Mutating an antibody against a lipoyl-binding domain

The target is a lipoyl-binding domain-containing protein from an Actinomycetes bacterium.

Target sequence: MIEVFVPEMENEGQDVYIVDWFKEVGDSISEGDPLLEVMTDKANIEIPSPVTGTLTARNFEIDDRVTPGAALAAIEPA

Starting antibody Fv, with heavy and light chains each numbered sequentially: VH: EVQLVESGGGLVKPGGSLRLSCAASGFTFLRYHMHWVRQAPGKGLEWVSSITSLSYRAYYADSVKGRFTISRDNSGNSLFLQMNSLRVEDTAVYYCARENYDKTESGIVAYIYNWGQGTLVTVSS VL: QSVLTQTPSASGTPGQRVTISCSGSRSSFGSDGIYWFQQFPGAAPQLLIYRGDIRSSGVPARFSGSKSDTSASLAISGLRSEDEAHYYCAAREDRNSGHVFGGGTKVTVL

This is the structural model for those sequences.
């Protein structure tokens, strides 16, 4: 199981907000594919999947506030 | 300053097609969900369609599903509405509108805030 | 489908207080709160109140909003002739990008 995070450079210790999810739990995803979009204090960014596998958890809903360091999702590697 | 300018309205016969455009300026277009809202003459506001900031999802009112297609070009700061199989009841002023967001401790709160001045679509024999 | 129901009209003389109601289901009112537009003839709507009771920039203090679980109101105190317009309540439907509008209230200044 691989957890997905906001890159540290992008959040700079600030909260981020979930804007959209591009995959549902149970969907297959390839490494580098867009998984979700978050709003930071500077920009909206796409978060790609770090691995090829199956999305097993989405830890936040659209609109949710996410504190620094929280895992956004879990992926079971193929 | 946020500006939204609609164009492409006009007179069309029932069954015809029309493509509306909305030119956006004064903000980072790709950060915002965008909407079309219409108002028939002498009537209230009716939400028509929306598209997410990066175009991954589009939503439609039941009255236009299958006939209208929303799209956007983020590099050209433009929103579009392709209207096919037009009906007399589609006669309205069509507004381009931007969703605004407040960041709160409980999450994002969203509301429609910025509107264009509208473009008139008339569907008549 | 979510429906917001507004009183269809309201009237008053200059200086009076006019109240407009908006009602719906708990799901229509959501966590985002009701927001309100003012629309003059021939013009686009303009945001007046959002999140139930917060005035948009430049909106006079004589406009105020309130809400409960299934209803909201807009009050205009010290009514002026320039307040004659249509007023719409609106809400965001869930997390999908849809919004719903009330049928509108015409305010007439006598």
């Amino acid at each position: 199981m691989i957890e997905v995070f906001v890159p540290e450079m992008e959040n700079e210790g600030q909260d981020v907000y979930i804007v959209d999810w591009f995959k549902e739990v149970g969907d297959s995803i390839s490494e580098g594919d867009p998984l979700l979009e978050v709003m930071t204090d500077k920009a909206n960014i796409e978060i790609p999947s770090p691995v090829t596998g199956t999305l097993t958890a989405r830890n936040f809903e659209i609109d949710d506030r996410v504190t620094p360091g929280a895992a956004l999702a879990a992926i079971e590697p193929a | 300053e946020v500006q939204l300018v609609e164009s492409g309205g006009g007179l069309v016969k029932p069954g015809g097609s029309l493509r509306l455009s909305c030119a956006a300026s004064g903000f980072t277009f790709l950060r915002y969900h965008m909407h079309w809202v219409r108002q028939a003459p002498g009537k209230g506001l009716e939400w028509v369609s929306s598209i997410t900031s990066l175009s991954y999802r589009a939503y439609y009112a039941d009255s236009v599903k299958g006939r209208f297609t929303i799209s956007r070009d983020n590099s050209g700061n433009s929103l579009f509405l392709q209207m096919n199989s037009l009906r007399v009841e589609d006669t309205a002023v069509y507004y381009c509108a931007r969703e605004n967001y407040d960041k709160t401790e409980s999450g994002i709160v969203a509301y429609i805030y910025n509107w264009g001045q509208g473009t008139l679509v008339t569907v008549s024999s | 489908q979510s429906v917001l129901t507004q009183t269809p009209s309201a009237s008053g003389t200059p200086g009076q207080r006019v109240t407009i109601s908006c009602s719906g289901s708990r799901s229509s009112f959501g966590s985002d709160g009701i927001y309100w537009f003012q629309q003059f003839p021939g013009a686009a709507p303009q945001l007046l109140i959002y999140r139930g009771d917060i005035r948009s920039s430049g909106v006079p203090a004589r406009f105020s909003g309130s809400k409960s679980d299934t209803s909201a109101s807009l009050a205009i105190s010290g009514l002026r002739s320039e307040d004659e317009a249509h007023y719409y309540c609106a809400a965001r439907e869930d997390r999908n990008s849809g919004h719903v509008f009330g049928g509108g209230t015409k305010v007439t200044v006598l």

All structures and binding outcomes here are computed predictions, not measurements.

Would the variant with heavy Glu105 to Tyr and light Arg92 to Asn be predicted to bind better or worse than the starting design, the first template? Glu105 grazes target Arg65, and Arg92 forms a salt bridge with target Asp63.

Result: Worse, so the template stays. The variant cannot be placed reliably on the target. Losing the positive charge beside Asp63 is a plausible cause, though either mutation could be responsible.

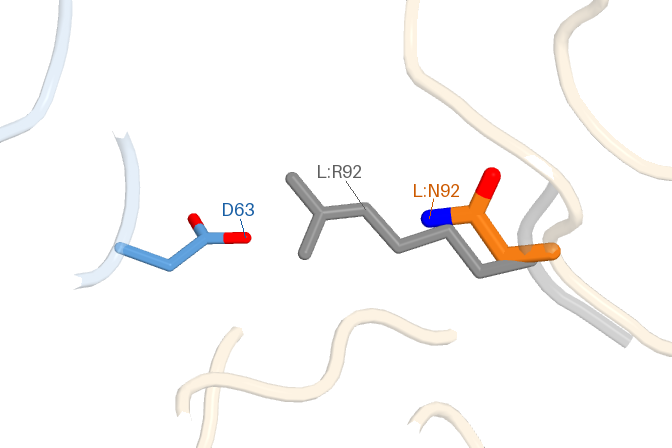
Light Arg92 to Asn near target Asp63, overlaid on the template pose, with the old side chain gray, the new one orange and target residues blue. Throughout, dashed lines are the polar contacts of just the one model drawn; the text counts only contacts that most of the models share.

Could heavy Ser53 to Tyr with heavy Glu105 to Tyr boost predicted binding? Ser53, in CDR-H2, hydrogen bonds to target Glu37, while Glu105 sits at the edge of target Arg65.

Result: No, the pair likely reduces binding. No dependable binding geometry emerges. A large ring may not fit where serine does, but Tyr105 could also be at fault.

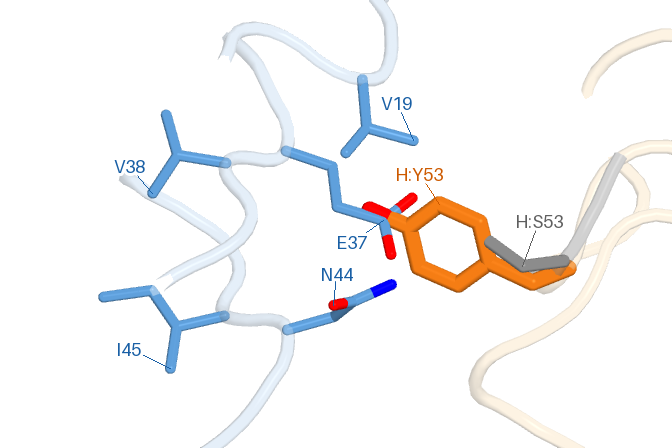
Heavy Ser53 to Tyr on the template pose, near target Val19, Glu37 and Asn44.

Is the heavy Ile108 to Tyr variant expected to bind worse? This CDR-H3 isoleucine rests against target Tyr17, Met39 and Asp63, and its backbone hydrogen bonds to that of Asp63.

Result: Yes, worse. This mutation alone leaves the binding geometry uncertain, suggesting that the site suits an aliphatic side chain better than a bulky ring with a polar tip.

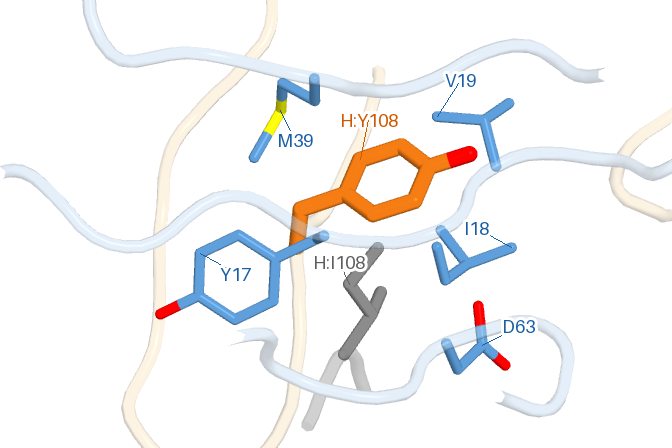
Heavy Ile108 to Tyr among target Tyr17, Met39 and Asp63.

Is predicted binding increased, decreased or unchanged by heavy Arg57 to Asn with heavy Tyr101 to Ile? Arg57 pairs with target Asp20 and hydrogen bonds to the target Trp21 backbone. Tyr101 lies against target Met39.

Result: Decreased. The modelled complex is too uncertain to show new contacts. Isoleucine may cover methionine less well than a flat ring does, but the two effects cannot be separated.

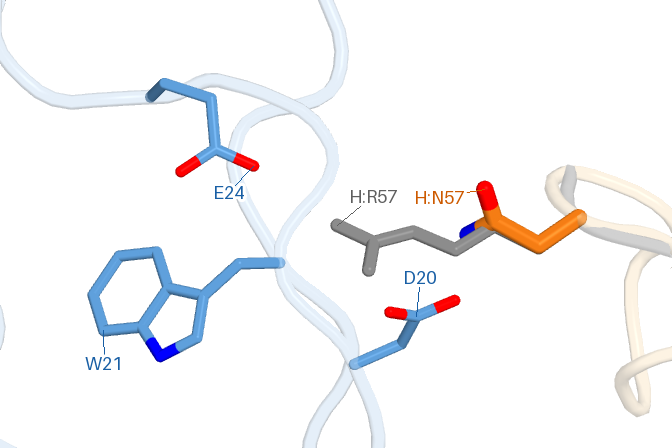
Heavy Arg57 to Asn on the template pose, near target Asp20, Trp21 and Glu24.

In predicted binding, is heavy Tyr101 to Phe with light Arg95 to Leu an improvement or a regression? Tyr101 contacts target Met39, and Arg95, in CDR-L3, contacts target Ile62.

Result: A regression. The variant has no trustworthy placement, so contacts offer no explanation. Phenylalanine keeps the ring, which leaves the missing hydroxyl or the light-chain mutation as suspects.

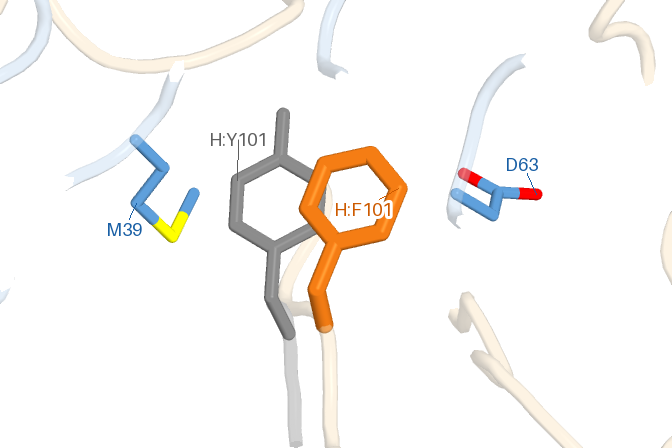
Heavy Tyr101 to Phe on the template pose, near target Met39 and Asp63.

Is the antibody predicted to be a worse binder after heavy Ala110 to Arg? This CDR-H3 alanine makes no lasting contact with the target.

Result: No, it is predicted to bind far better, and this variant becomes the template. Arg110 lies against target Asp63 and forms a salt bridge with it. Heavy Thr104 gains a backbone hydrogen bond to target Tyr17, while heavy Arg31 loses its backbone bond to target Asn44 and light Arg95 leaves target Ile62. The gain probably comes from a long, positive side chain reaching a carboxylate that alanine cannot.

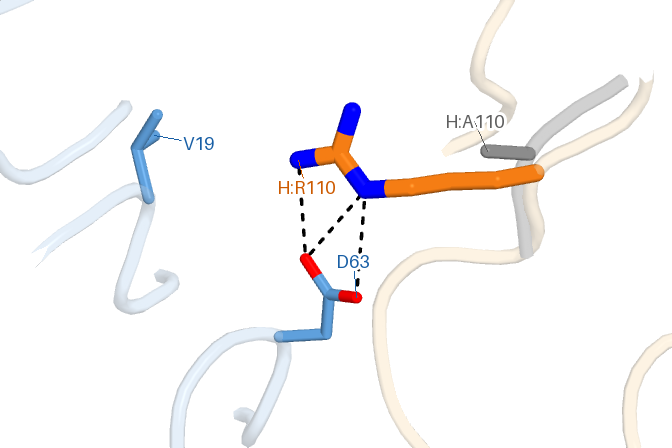
Heavy Ala110 to Arg beside target Val19 and Asp63.

Would heavy Tyr101 to Asp with light Arg92 to His be expected to bind better or worse than the new template? Tyr101 covers target Met39, and Arg92 pairs with target Asp63.

Result: Far worse. No reliable complex is found. Aspartate is a poor partner for methionine, and histidine is shorter than arginine and mostly neutral. Both also make the antibody more negative, which may hurt against this acidic surface.

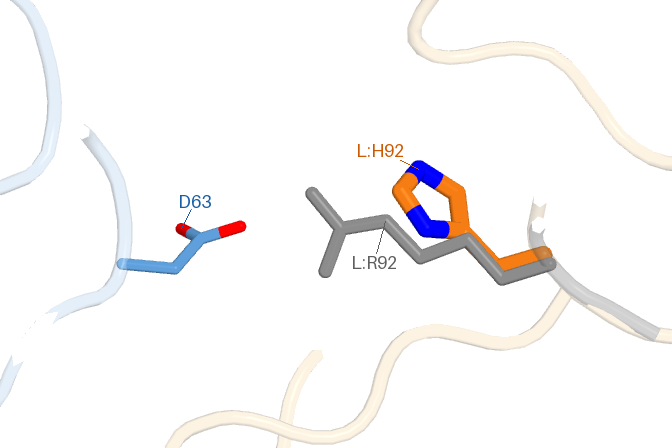
Light Arg92 to His on the template pose, near target Asp63.

Could heavy Ile108 to Leu with light Ser97 to Gln strengthen predicted binding? Ile108 sits against target Tyr17, Met39 and Asp63, whereas Ser97 has no consistent target partner.

Result: Yes, the pair likely boosts binding, and both mutations join the template. Leu108 keeps the same neighbors and the backbone bond to Asp63, and Gln97 just reaches target Ile62. Leucine may fit more comfortably, or glutamine's length may help, but the contacts change too little to tell.

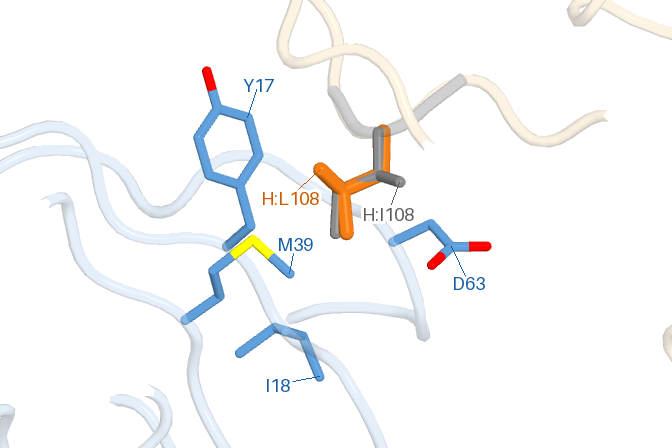
Heavy Ile108 to Leu among target Tyr17, Ile18, Met39 and Asp63.

Is the variant with heavy Arg57 to Gly and light Arg92 to Lys predicted to bind worse? Arg57 forms salt bridges with target Asp20 and Glu24 and bonds to the target Trp21 backbone, but lies near the like charge of target Arg58. Arg92 pairs with target Asp63.

Result: No, better, and both mutations are carried forward. Lys92 keeps the salt bridge, while Gly57 only brushes target Asp20 and Phe22. Heavy Thr52 now meets Asp20, and heavy Ser53 and Leu54 engage target Asn44, although heavy Lys103 leaves target Met39 and heavy Thr104 loses its bond to target Tyr17. Removing the long side chain may let CDR-H2 settle closer, though lysine may also contribute.

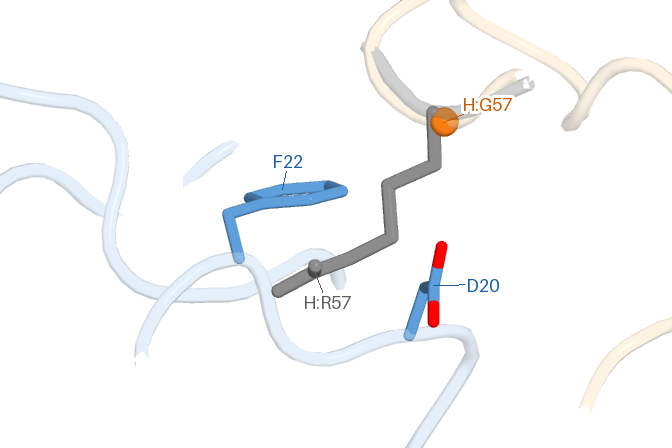
Heavy Arg57 to Gly near target Asp20 and Phe22, with the earlier antibody overlaid on the new pose.

Do heavy His33 to Tyr and heavy Gly107 to Lys leave predicted binding increased, decreased or unchanged? His33, in CDR-H1, lightly touches target Val19. Gly107 skims target Tyr17, Asp63, Asp64 and Arg65.

Result: Greatly decreased. Yet Tyr33 presses on Val19 and hydrogen bonds to its backbone, Lys107 contacts Asp63, and the neighboring CDR-H3 backbone gains bonds to Tyr17 and Arg65. These added contacts do not explain the loss.

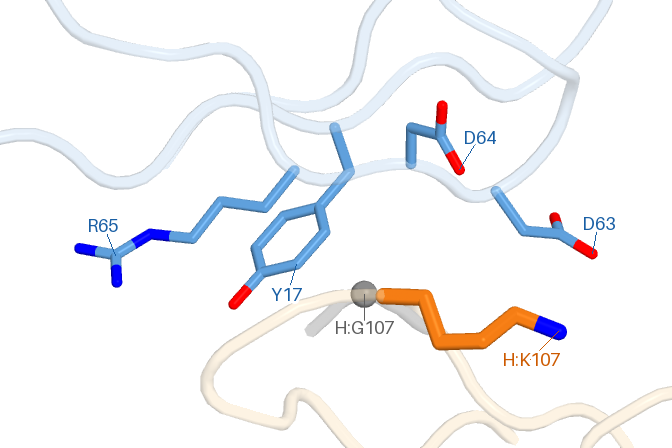
Heavy Gly107 to Lys near target Tyr17, Asp63, Asp64 and Arg65.

Is heavy His33 to Tyr with heavy Ser55 to Gly an improvement or a regression in modelled binding? His33 grazes target Val19, and Ser55 has no stable target contact.

Result: A large regression. Tyr33 again contacts Val19 and bonds to its backbone, while Gly55 stays clear of the target. Tyrosine is the mutation shared with the previous variant, so its bulk may carry a cost that its contacts conceal.

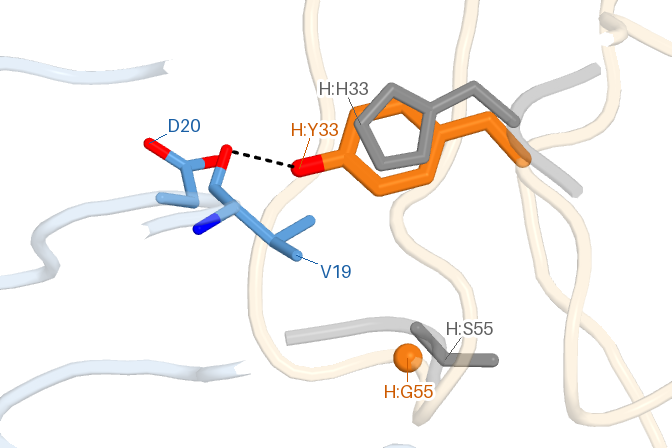
Heavy His33 to Tyr and heavy Ser55 to Gly, with target Val19 and Asp20.

Is the antibody expected to be a worse binder after heavy His33 to Tyr with light Asn96 to Ser? His33 is at the fringe of target Val19, and Asn96 does not steadily engage the target.

Result: Yes, it is predicted to bind worse. Tyr33 makes the same Val19 contacts and Ser96 adds none. Despite gains elsewhere in CDR-H3, heavy Leu108 loses its packing against target Met39, as does heavy Arg110 against target Asp63. The larger ring may be disturbing that loop's fit.

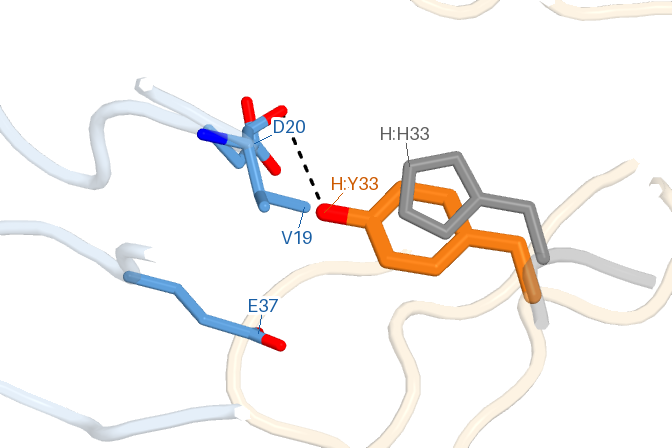
Heavy His33 to Tyr near target Val19, Asp20 and Glu37.

Would heavy His33 to Tyr with heavy Ser53 to Thr be predicted to bind better or worse than the template? His33 brushes target Val19, and Ser53 now hydrogen bonds to target Asn44.

Result: Far worse. Tyr33 engages Val19 as before, and Thr53 bonds to target Glu37 and Asn44. However, heavy Leu54 comes away from Asn44, heavy Arg110 loses its packing with target Asp63, and light Gln97 loses a hydrogen bond it makes to target Asp20 in the template. Tyr33 fares badly with every partner mutation, making it a likely liability, though it is never tested alone.

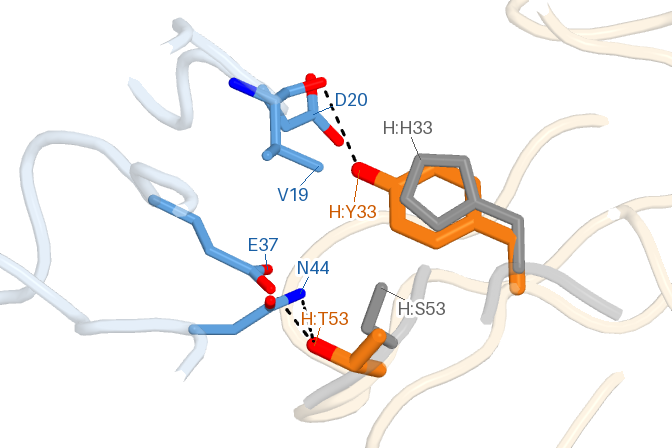
Heavy Ser53 to Thr and heavy His33 to Tyr, with target Val19, Asp20, Glu37 and Asn44.

Could heavy Gly107 to Lys with light Arg95 to Asn boost predicted binding? Gly107 skims target Tyr17 and the target loop from Asp63 to Arg65. Arg95 no longer has a regular target contact.

Result: No, binding likely stays about level, and the template is kept. Lys107 meets Asp63, the nearby CDR-H3 backbone bonds to Tyr17 and Arg65, and Asn95 remains free. The extra contacts bring no net benefit, but the result suggests that Tyr33 drove the earlier loss when paired with Lys107.

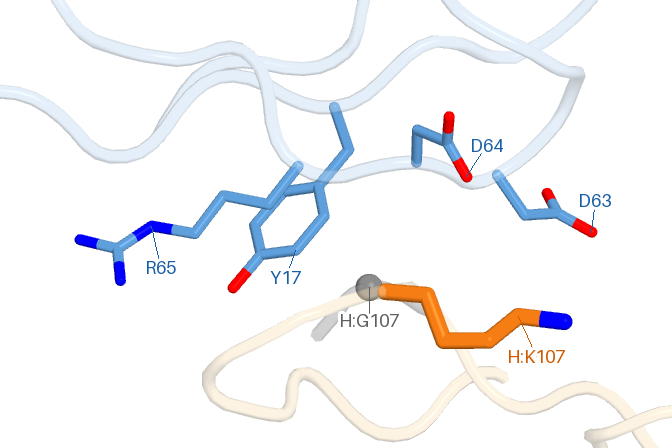
Heavy Gly107 to Lys beside target Tyr17, Asp63, Asp64 and Arg65.

Is the variant with heavy Ser53 to Thr and light Arg95 to Asn expected to bind worse? Ser53 bonds to target Asn44, while Arg95 has no steady partner.

Result: Yes, worse. Thr53 bonds to target Glu37 instead, Asn95 adds nothing, and light Gln97 loses its packing against target Asp20. Because Asn95 appears tolerated in the previous variant, threonine's extra methyl group is the likelier cause.

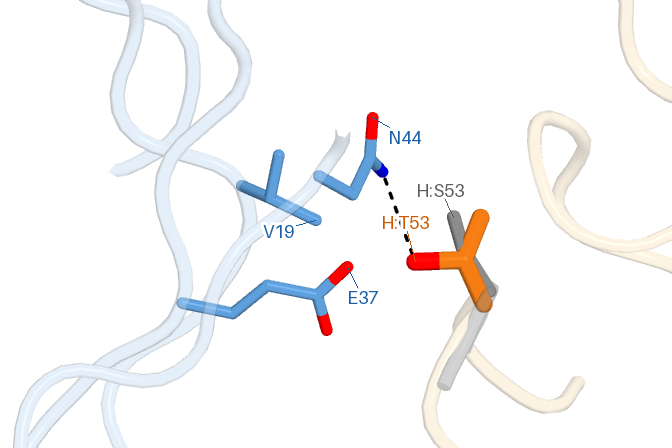
Heavy Ser53 to Thr near target Val19, Glu37 and Asn44.

Is computed binding increased, decreased or unchanged by heavy Gly57 to Arg with light Arg95 to Lys? Gly57 lightly touches target Asp20 and Phe22, and Arg95 makes no lasting contact.

Result: Decreased. Arg57 recovers its salt bridges to target Asp20 and Glu24 and its bond to the target Trp21 backbone, again close to target Arg58. Lys95 finds no partner. Heavy Tyr59 and light Gln97 both lose contacts with Asp20, so arginine may displace interactions worth more than its own.

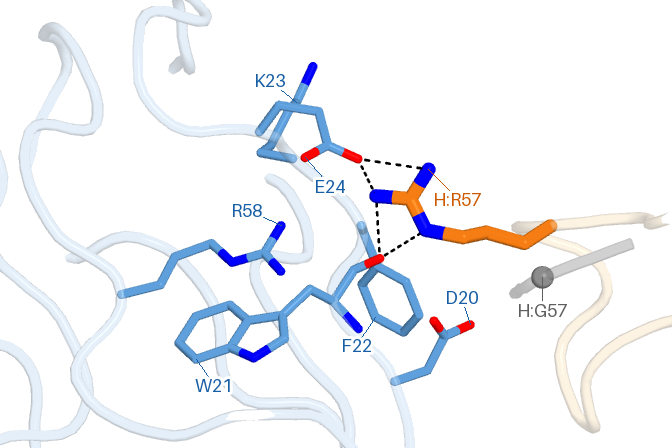
Heavy Gly57 to Arg near target Asp20, Trp21, Glu24 and Arg58.

For predicted binding, is heavy Arg31 to Glu with heavy Lys103 to Thr an improvement or a regression? Arg31 hydrogen bonds to target Asn44 and the backbone of target Thr40 and Lys42, and rests on target Ala43. Lys103 lies along target Tyr17 and pairs with target Asp41.

Result: A large regression. The variant cannot be positioned with confidence. Glutamate cannot donate arginine's hydrogen bonds, and threonine lacks lysine's reach and charge, so either or both may release the target loop around Asp41.

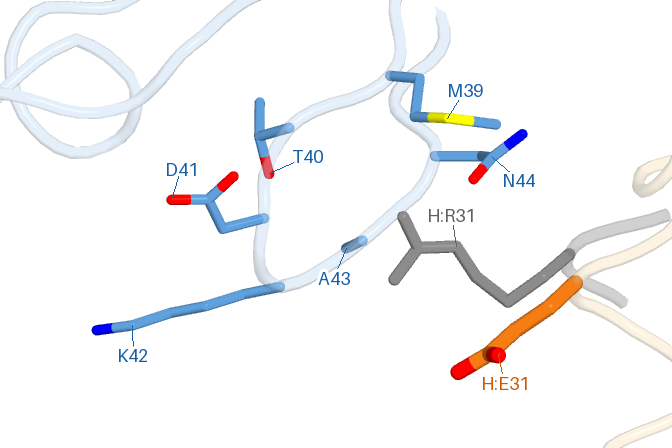
Heavy Arg31 to Glu on the template pose, beside target Met39 through Asn44.

Is the antibody predicted to be a worse binder after heavy Gly57 to Arg with heavy Thr104 to Asp? Gly57 grazes target Asp20 and Phe22, as Thr104 does target Tyr17 and Arg65.

Result: Yes, it is expected to bind worse. Asp104 remains peripheral. Arg57 contacts Asp20, bonds to the target Trp21 backbone and pairs with target Glu24, but heavy Tyr59 loses its hold on Asp20 and light Gln97 its bond to the target Val19 backbone. This again suggests crowding by arginine, although the added negative charge may share the blame.

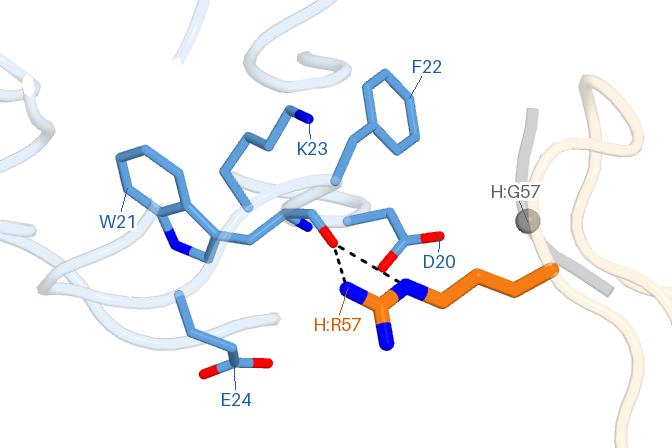
Heavy Gly57 to Arg near target Asp20, Trp21, Phe22 and Glu24.

The best design overall carries heavy Arg57 to Gly, Ile108 to Leu and Ala110 to Arg, with light Arg92 to Lys and Ser97 to Gln. It is predicted to bind far better than the start, and its interface is modelled with confidence.

Final sequence: VH: EVQLVESGGGLVKPGGSLRLSCAASGFTFLRYHMHWVRQAPGKGLEWVSSITSLSYGAYYADSVKGRFTISRDNSGNSLFLQMNSLRVEDTAVYYCARENYDKTESGLVRYIYNWGQGTLVTVSS VL: QSVLTQTPSASGTPGQRVTISCSGSRSSFGSDGIYWFQQFPGAAPQLLIYRGDIRSSGVPARFSGSKSDTSASLAISGLRSEDEAHYYCAAKEDRNQGHVFGGGTKVTVL

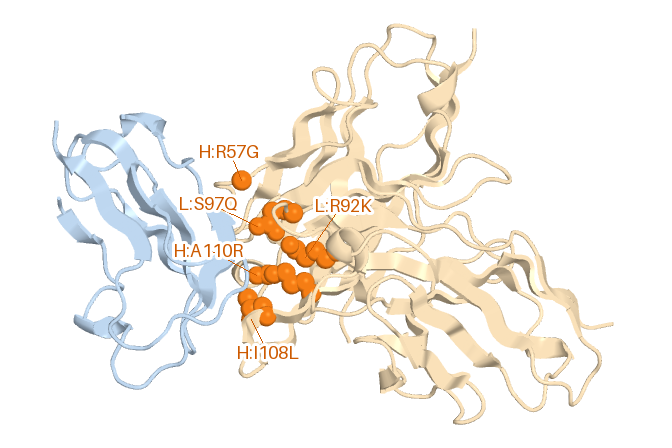
The final complex, with the target pale blue, the antibody pale orange and side chains that differ from the start as orange spheres.

Against this target, the predictions favor positive side chains around target Asp63. Heavy Arg110 gives the clearest single gain, and light Lys92 pairs with the same aspartate. Nearby, target Tyr17 and Met39 suit an aliphatic residue, leucine or isoleucine, at heavy 108. Heavy Tyr101 on Met39 also appears worth keeping, as do heavy Arg31 and Lys103 at the target Asp41 loop, although these are only tested in paired mutations.

In CDR-H2, the predictions favor small residues at two places: serine at heavy 53, facing target Asn44, and glycine at heavy 57. That glycine seems to leave room for heavy Thr52, heavy Tyr59 and light Gln97 to gather around target Asp20. Heavy Leu54 and Tyr56 supply larger packing surfaces, the leucine against target Glu37, Asn44 and Ile45, and the tyrosine against target Phe22, Pro34 and Glu46.

The predictions disfavor tyrosine at heavy 108 and, on the evidence of paired mutations, tyrosine at heavy 33, larger residues at heavy 53, a return to arginine at heavy 57 and loss of the charge at light 92. They favor preserving the fit around target Asp20 and Asp63 over simply adding hydrogen bonds or salt bridges.